# A Nanobody on the Helical Face of Protein C10

The target is Protein C10 from a mollusc, and the binder is a nanobody, a single antibody domain that makes contact mainly through three loops, CDR1 to CDR3. Every structure and outcome here is computed by a structure prediction model; none has been tested by experiment. Residues are numbered sequentially along each chain as shown, not by an antibody scheme.

Target sequence: MAAPLQHFSLQDCKNALSDVLDALKEGENFQRLEEAKISAGNDMLRTMQIVFPVATNIQMTVIERYGFPPDGEGIIRFTQAVKMYEKQDEEIQQLNHALKTLLIPSVTVVPSGPEQHNGS

Starting nanobody: QVQLVETGGGLVQAGGSLRLSCAASGNISSILMMGWYRQAPGKQRELVAAIFFDGDRFYADSVQGRFTISRDNAKNAVYLQMNSLTPEDTAVYFCNALRVPKLGGGTTRNYWGQGTQVTVSS

Here is the predicted structure of the unmutated complex.
Amino acid sequence: MAAPLQHFSLQDCKNALSDVLDALKEGENFQRLEEAKISAGNDMLRTMQIVFPVATNIQMTVIERYGFPPDGEGIIRFTQAVKMYEKQDEEIQQLNHALKTLLIPSVTVVPSGPEQHNGS
Amino acid sequence: QVQLVETGGGLVQAGGSLRLSCAASGNISSILMMGWYRQAPGKQRELVAAIFFDGDRFYADSVQGRFTISRDNAKNAVYLQMNSLTPEDTAVYFCNALRVPKLGGGTTRNYWGQGTQVTVSS
Repeated sequence: MAAPLQHFSLQDCKNALSDVLDALKEGENFQRLEEAKISAGNDMLRTMQIVFPVATNIQMTVIERYGFPPDGEGIIRFTQAVKMYEKQDEEIQQLNHALKTLLIPSVTVVPSGPEQHNGS
Repeated sequence: QVQLVETGGGLVQAGGSLRLSCAASGNISSILMMGWYRQAPGKQRELVAAIFFDGDRFYADSVQGRFTISRDNAKNAVYLQMNSLTPEDTAVYFCNALRVPKLGGGTTRNYWGQGTQVTVSS
């Protein structure tokens, strides 16, 4: 079992998620995201290549302030911490859902759920 | 770099099933998403299904309900279970891994497998 981050509390998690959401909606960032979405159109390959990196780069700027490396490893560690806390906090669940919708717009996201059979 | 090895393609009758596998190796520490794309003759490559590091999944509308993507973290592998296949599913299927750069470190990198042929006969 992976060890949790030493200095990333449940309240830090709420604050970080809120800060990421605010950053994604901030005027210049929002404009960058909207321009990327227009450039990608309805093409899912282009969305993954153009929109997703813009969104994750913005996320990296925020989570760095909370001690996560500003790279893919940092995103993974942040996500692991969020998953740990969302098991016990409905607000974190709601914030994380909102974040996922902004990171991967215009797609249907199937949340990871309880296993039904050998599905994972 | 990241290496992706696909297996499981082949010829199958309409209505049948296949399971594709993709194993990842190399520098896999910053891969946030893995998935399957396909390219049919005369068409552009399209996303079929993807799975994020946190286990969230998404599917193209054309395969939703018929295809299931899954991941084995211990083997660093993803699988695509394809049920109720039709001739329109005939394509080369490519495994893809999406690696995001560090902040300020350049462009997103996509790694691709060599592709595996899936042929569905009517």

In the starting model, the nanobody sits across target helices with a greasy center and charged edges. From CDR1, Leu32 reaches the target's Phe52, Gly72, Ile75 and Ile76, while the side chain of Ser30 hydrogen-bonds to the backbone of Glu73. In CDR2, Phe53 lies on Ile76, and Asp54 and Asp56 both pair with Lys100. In CDR3, Leu98 and Val100 meet the target's Phe52, and Lys102 lies against Asp71. Each mutant below is compared with the incumbent, the best design so far.

## The CDR3 tip and the CDR2 edge

The first mutant changes leucine 103 to alanine. This CDR3 leucine rests on the target's Asn57, Thr61 and Pro70, and shares a backbone hydrogen bond with Pro70. The mutant comes out behind in the prediction, so the starting design remains the incumbent. The binder shifts, and alanine only grazes Pro70 and Asp71. The likely reason is lost hydrophobic surface.

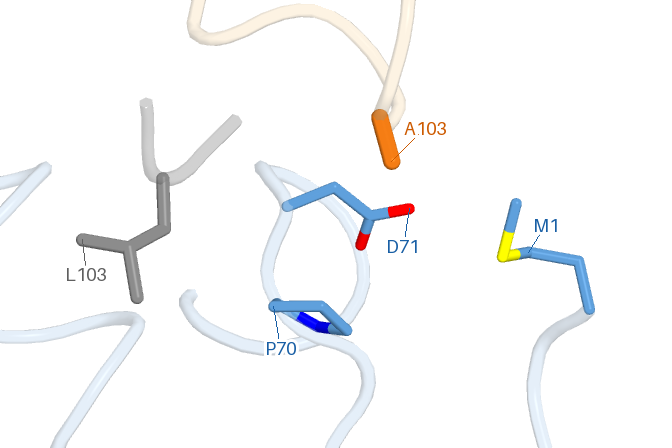
Leucine 103 to alanine, with the old side chain in gray, the new one in orange and the target's Met1, Pro70 and Asp71 in blue; the old binder is laid onto the new pose. These views use one predicted model apiece and draw its polar contacts as dashes; only those that persist from model to model count as bonds in the text.

Next come two CDR2 edits together, aspartate 54 to tyrosine and tyrosine 59 to glutamate. Asp54 pairs with the target's Lys100 and hydrogen-bonds through its backbone to Lys83; Tyr59 lightly meets Thr108 and Val110. Predicted affinity hardly moves, and the incumbent stays. Tyrosine 54 gives up the charge pairing but gains Thr79 and keeps the backbone bond, while glutamate 59 finds no lasting partner. The new contact may offset the lost charge.

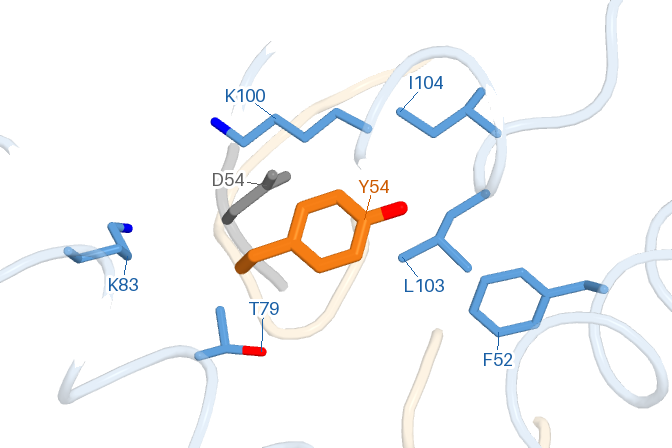
Aspartate 54 to tyrosine, with the target's Phe52, Thr79, Lys83, Lys100, Leu103 and Ile104.

Another mutant takes valine 100 to isoleucine, at a CDR3 position that touches the target's Phe52 and Met60. By the model it is about as likely to bind as the incumbent, which is kept. Isoleucine holds both contacts and adds Pro53 and Thr56. The two side chains are alike in character, which may be why so little changes.

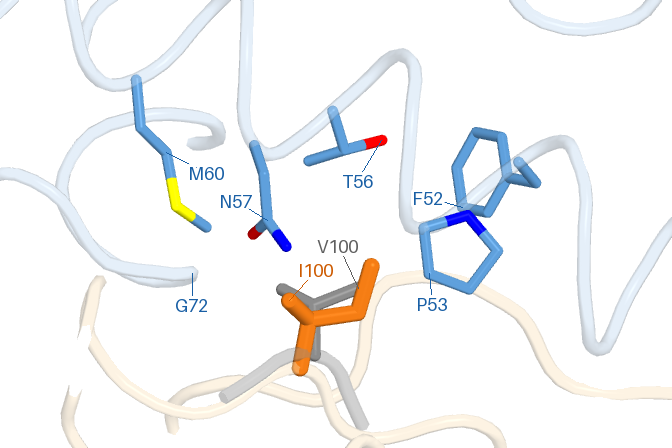
Valine 100 to isoleucine, with the target's Phe52, Pro53, Thr56, Asn57, Met60 and Gly72.

One position along, proline 101 becomes glycine. The proline only skims the target's Met60 and Asp71. This mutant comes out ahead in the prediction and becomes the new incumbent. Glycine itself touches little more, but neighboring Val100 now reaches Gly72, and Phe58 reaches Val107. Glycine is more flexible than proline, so the loop may settle more easily.

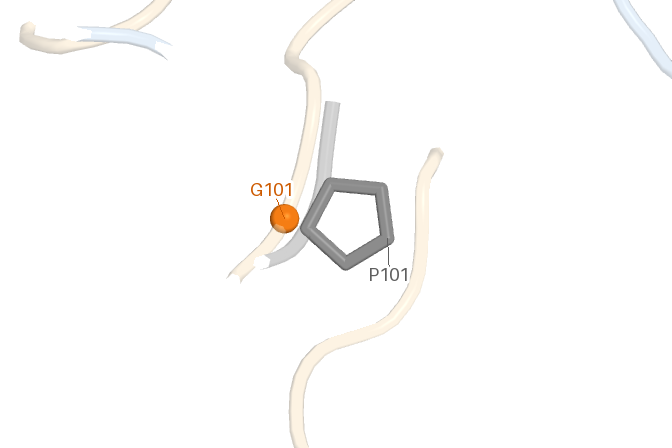
Proline 101 to glycine, where no target residue is close enough to be drawn.

## The CDR2 rim

The next mutant carries aspartate 56 to threonine and arginine 57 to methionine. In the incumbent, Asp56 pairs with the target's Lys100, touches Val109 and hydrogen-bonds to the backbone of Ser112; Arg57 shares a backbone hydrogen bond with Val110. The prediction puts the mutant level with the incumbent, which stays. Threonine turns to Ile104, and methionine makes no lasting contact. The contacts don't explain why these losses cost so little.

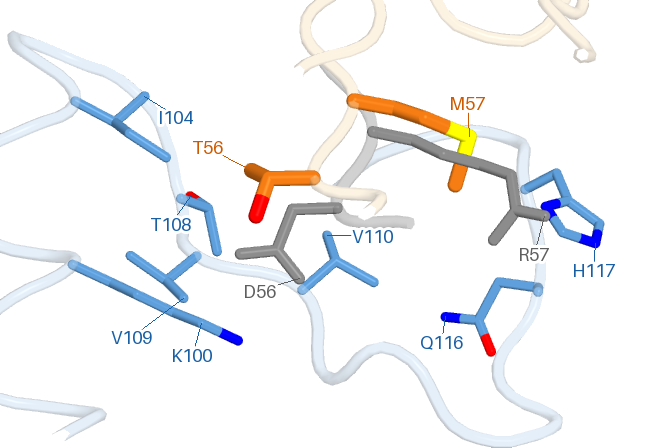
Aspartate 56 to threonine and arginine 57 to methionine, with the target's Lys100, Ile104, Thr108, Val109, Val110, Gln116 and His117.

Two tyrosines follow, replacing arginine 57 and phenylalanine 58. The arginine has its backbone bond to the target's Val110, and the phenylalanine lies on Ile104, Val107 and Val109. Again there is no real change in predicted affinity, and the edits are not carried forward. Tyrosine 57 has only light contacts, while tyrosine 58 keeps Val107 and picks up Met44. Tyrosine remains aromatic like phenylalanine, which may help position 58 tolerate the swap.

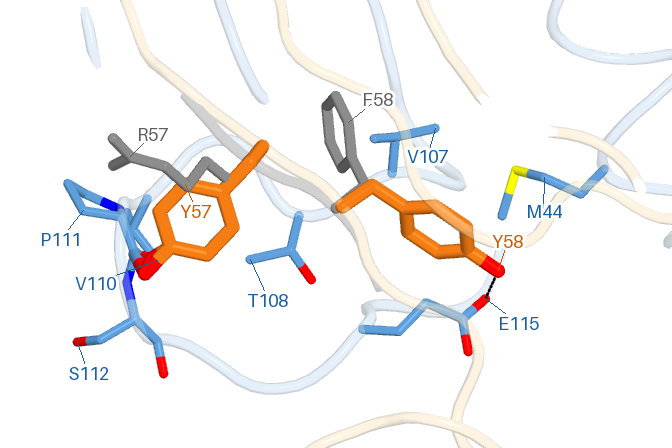
Arginine 57 to tyrosine and phenylalanine 58 to tyrosine, with the target's Met44, Val107, Thr108, Val110, Pro111, Ser112 and Glu115.

Valine then replaces both aspartate 54 in CDR2 and threonine 108 in CDR3. The aspartate pairs with the target's Lys100, bonds through its backbone to Lys83 and touches Thr79; the threonine sits on Pro53. By the model, this mutant is less likely to bind, and the incumbent holds. Valine 108 keeps Pro53, but valine 54 has only packing against Thr79 and Lys83. The binder shifts, and Leu32 loses Gly72. An uncharged side chain cannot pair with lysine, a plausible part of the cost, though the edits were not separated.

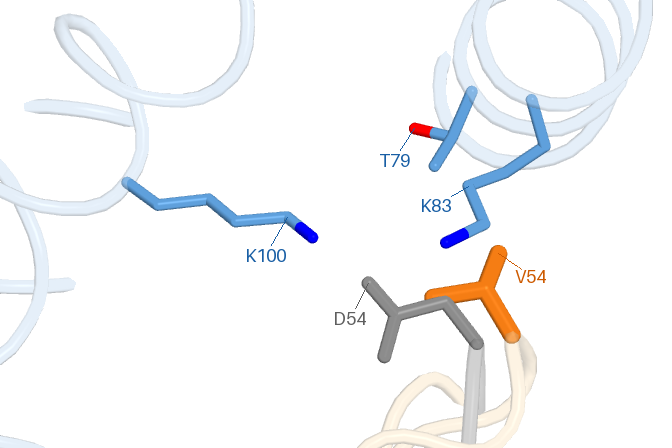
Aspartate 54 to valine, with the target's Thr79, Lys83 and Lys100.

## The CDR3 tip, CDR1 and the CDR2 center

Here glycine 101 becomes asparagine and leucine 103 becomes tryptophan. The glycine brushes the target's Met60, Asp71 and Gly72; the leucine rests on Asn57, Met60, Thr61 and Pro70, with its backbone bond to Pro70. Predicted affinity falls sharply, and neither edit is kept. Both new residues lose steady contact, the binder moves, and Ser30 loses its bond to Glu73. Tryptophan's bulk may not fit here, but the pair leaves the blame unassigned.

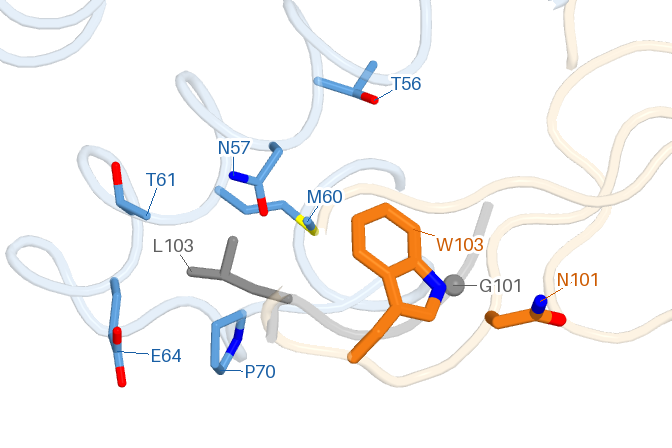
Glycine 101 to asparagine and leucine 103 to tryptophan, with the target's Thr56, Asn57, Met60, Thr61, Glu64 and Pro70.

The following mutant joins methionine 33 to lysine in CDR1 with phenylalanine 58 to glycine in CDR2. The methionine touches the target's Met48, and the phenylalanine covers Ile104, Val107 and Val109. The mutant falls behind the incumbent, which remains in place. Lysine still reaches Met48 and adds Ile104, while glycine leaves only faint contacts. Ser30 loses its bond to Glu73, and Leu32 loses Phe52. A charge among greasy residues is a possible cost, but the effects of the two edits can't be told apart.

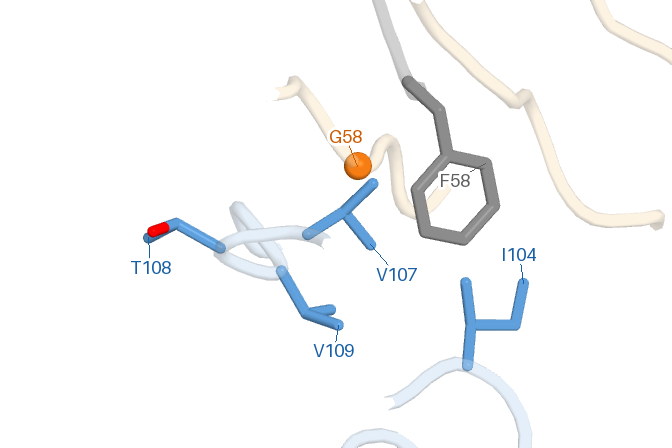
Phenylalanine 58 to glycine, with the target's Ile104, Val107, Thr108 and Val109.

## Between CDR2 and CDR3

Phenylalanine 52 to threonine is now paired with leucine 103 to alanine. The binder's Phe52 lies on the target's own Phe52 and Ile104; Leu103 still covers Asn57, Met60, Thr61 and Pro70. This time the model favors the mutant, which becomes the incumbent. Threonine only grazes Ile104, and alanine keeps Met60 and the backbone bond to Pro70. As the pose shifts, Met33 gains the target's Phe52, and Val100 gains Pro53 and Thr56. Smaller side chains may let neighbors move closer. Alanine 103 fell behind on its own in the starting design, so its share here is unclear.

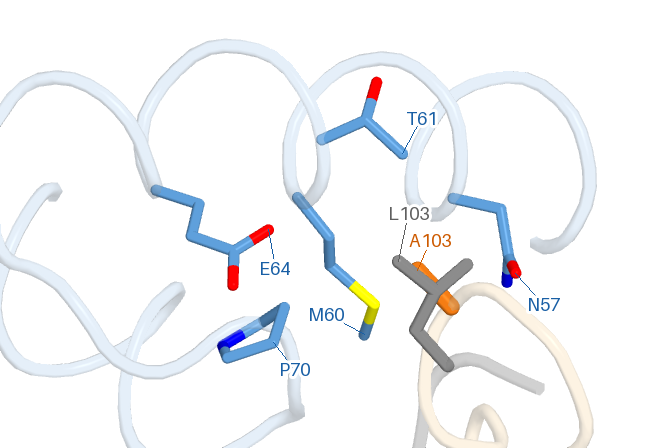
Leucine 103 to alanine, with the target's Asn57, Met60, Thr61, Glu64 and Pro70.

Asparagine 96 to threonine and lysine 102 to phenylalanine come next, both in CDR3. The asparagine faintly touches the target's Gln49, and the lysine lies against Asp71. The mutant comes out far behind in the prediction and is dropped. Phenylalanine still meets Asp71, but threonine loses Gln49, and the pose shifts so that Leu32 leaves Phe52 and Phe53 leaves Ile75. Losing a positive charge beside an aspartate may hurt, though threonine 96 could share the cost.

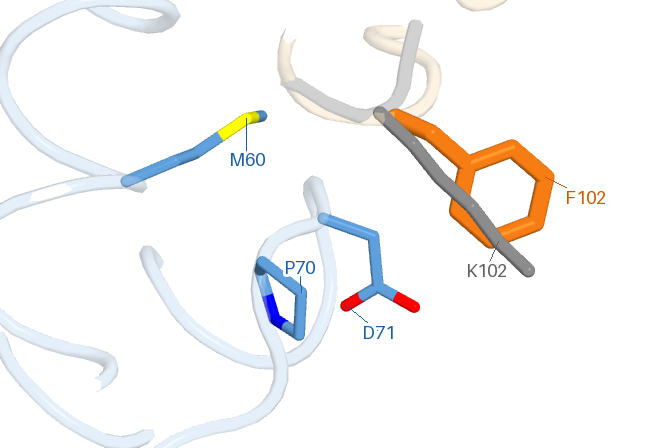
Lysine 102 to phenylalanine, with the target's Met60, Pro70 and Asp71.

Deeper in CDR3, leucine 98 becomes tyrosine and valine 100 becomes isoleucine. The leucine lies on the target's Phe52, and the valine touches Phe52, Pro53, Thr56 and Met60. The mutant is much less likely to bind, by the model, and the incumbent stays. Tyrosine keeps Phe52 and adds Met48, but isoleucine keeps only Thr56 and Met60, and Leu32 loses Phe52. Isoleucine 100 was neutral alone in the starting design, so the larger, more polar tyrosine is a suspect, not a proven cause.

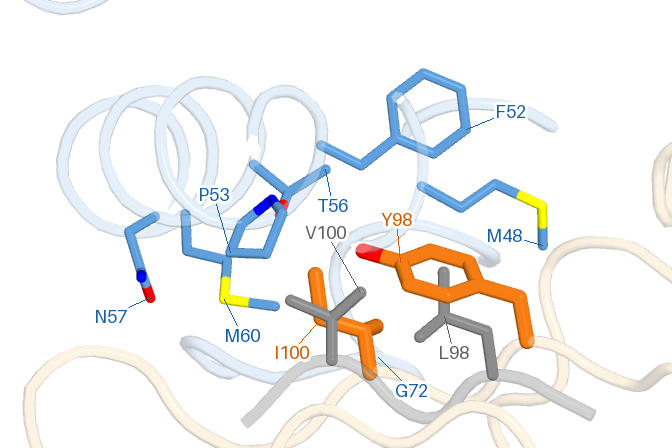
Leucine 98 to tyrosine and valine 100 to isoleucine, with the target's Met48, Phe52, Pro53, Thr56, Asn57, Met60 and Gly72.

## The greasy center and the charged edge

Back in CDR2, phenylalanine 53 becomes tryptophan and phenylalanine 58 becomes valine. Phe53 covers the target's Ile75, Ile76 and Thr79; Phe58 covers Met48 and Ile104. The mutant ranks about even with the incumbent, which is retained. Tryptophan trades Ile75 for Gln80, and valine keeps Met48 while Asp56 takes up Ile104. Both new side chains remain hydrophobic, which may explain the small effect.

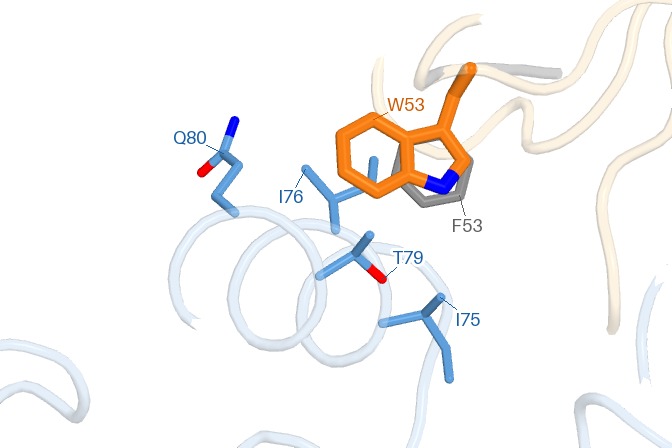
Phenylalanine 53 to tryptophan, with the target's Ile75, Ile76, Thr79 and Gln80.

A further mutant changes isoleucine 51 to phenylalanine and leucine 98 to isoleucine. Residue 51, in CDR2, has no steady target contact; Leu98 lies on the target's Phe52. Predicted affinity falls, and the incumbent holds. Phenylalanine 51 still touches nothing steadily, isoleucine 98 has only weak contacts, and the backbone of Gly101 loses its hydrogen bond to Asn57. Isoleucine's different shape may fit less well, but phenylalanine 51 could also disturb the loop from within.

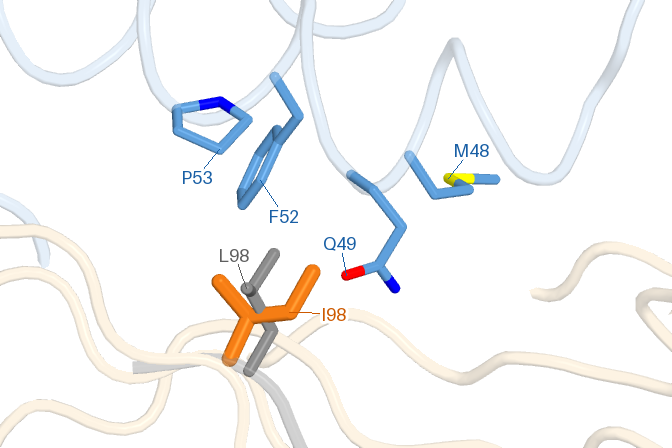
Leucine 98 to isoleucine, with the target's Met48, Gln49, Phe52 and Pro53.

Phenylalanine 58 to glycine now returns, joined by lysine 102 to arginine. The phenylalanine touches the target's Met48 and Ile104, and the lysine touches Asp71. The prediction places this mutant ahead, and it becomes the incumbent. Arginine forms a salt bridge with Glu64 and rests on Pro70, while glycine has only slight contacts. Leu32 also gains Thr56. The new charge pairing is a likely help, though glycine's part is not isolated.

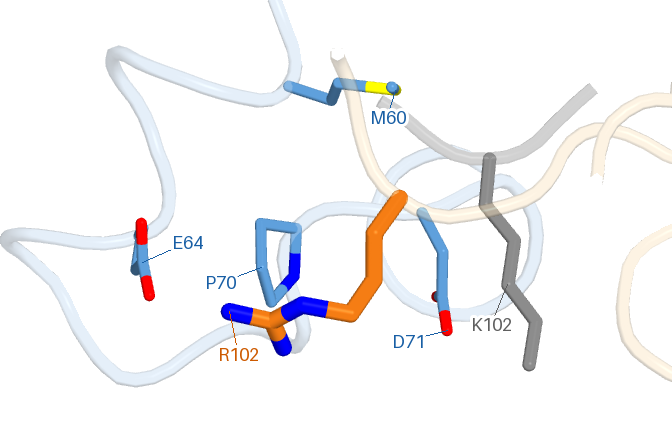
Lysine 102 to arginine, with the target's Met60, Glu64, Pro70 and Asp71.

## The complete interface

The overall best design carries threonine 52, glycine 58, glycine 101, arginine 102 and alanine 103, and comes out far ahead of the starting design in the prediction.

Final nanobody: QVQLVETGGGLVQAGGSLRLSCAASGNISSILMMGWYRQAPGKQRELVAAITFDGDRGYADSVQGRFTISRDNAKNAVYLQMNSLTPEDTAVYFCNALRVGRAGGGTTRNYWGQGTQVTVSS

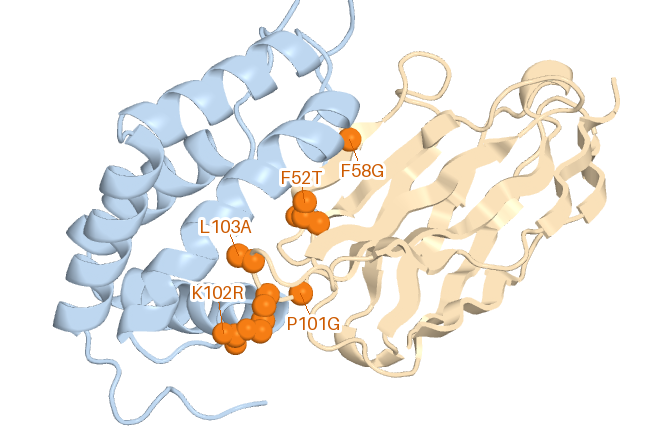
The whole final complex, with the target in pale blue, the binder in pale orange and the side chains that differ from the start as orange spheres.

## What this target wants from a binder

The predictions favor a greasy center with charges at its edge. In the final model, Leu32 and Phe53 cover the target's Phe52, Ile75 and Ile76, and Val100 reaches Met60 and Gly72. These positions call for hydrophobic side chains; tryptophan at 53 and isoleucine at 100 each appear in a mutant that holds level, though isoleucine also appears in one that falls far behind. Leucine looks the safest choice at 98, since both mutants that replace it do worse, each with a second edit.

At the edge, a positive side chain at 102 suits the target's Glu64 and Asp71, with arginine in the best design. Asp54 can pair with the target's lysines, but tyrosine there held level, so the charge is helpful at most. Ser30 adds a polar contact with Glu73.

Glycine at 101 has the clearest support, because it was tried alone. Position 58 is tolerant, and glycine there appears in both a losing and a winning mutant. Position 103 depends on its surroundings: alanine fell behind alone but belongs to the best design. The predictions advise caution with tryptophan at 103, tyrosine at 98, phenylalanine at 102 and lysine at 33, although each came with another edit, so none is condemned on its own.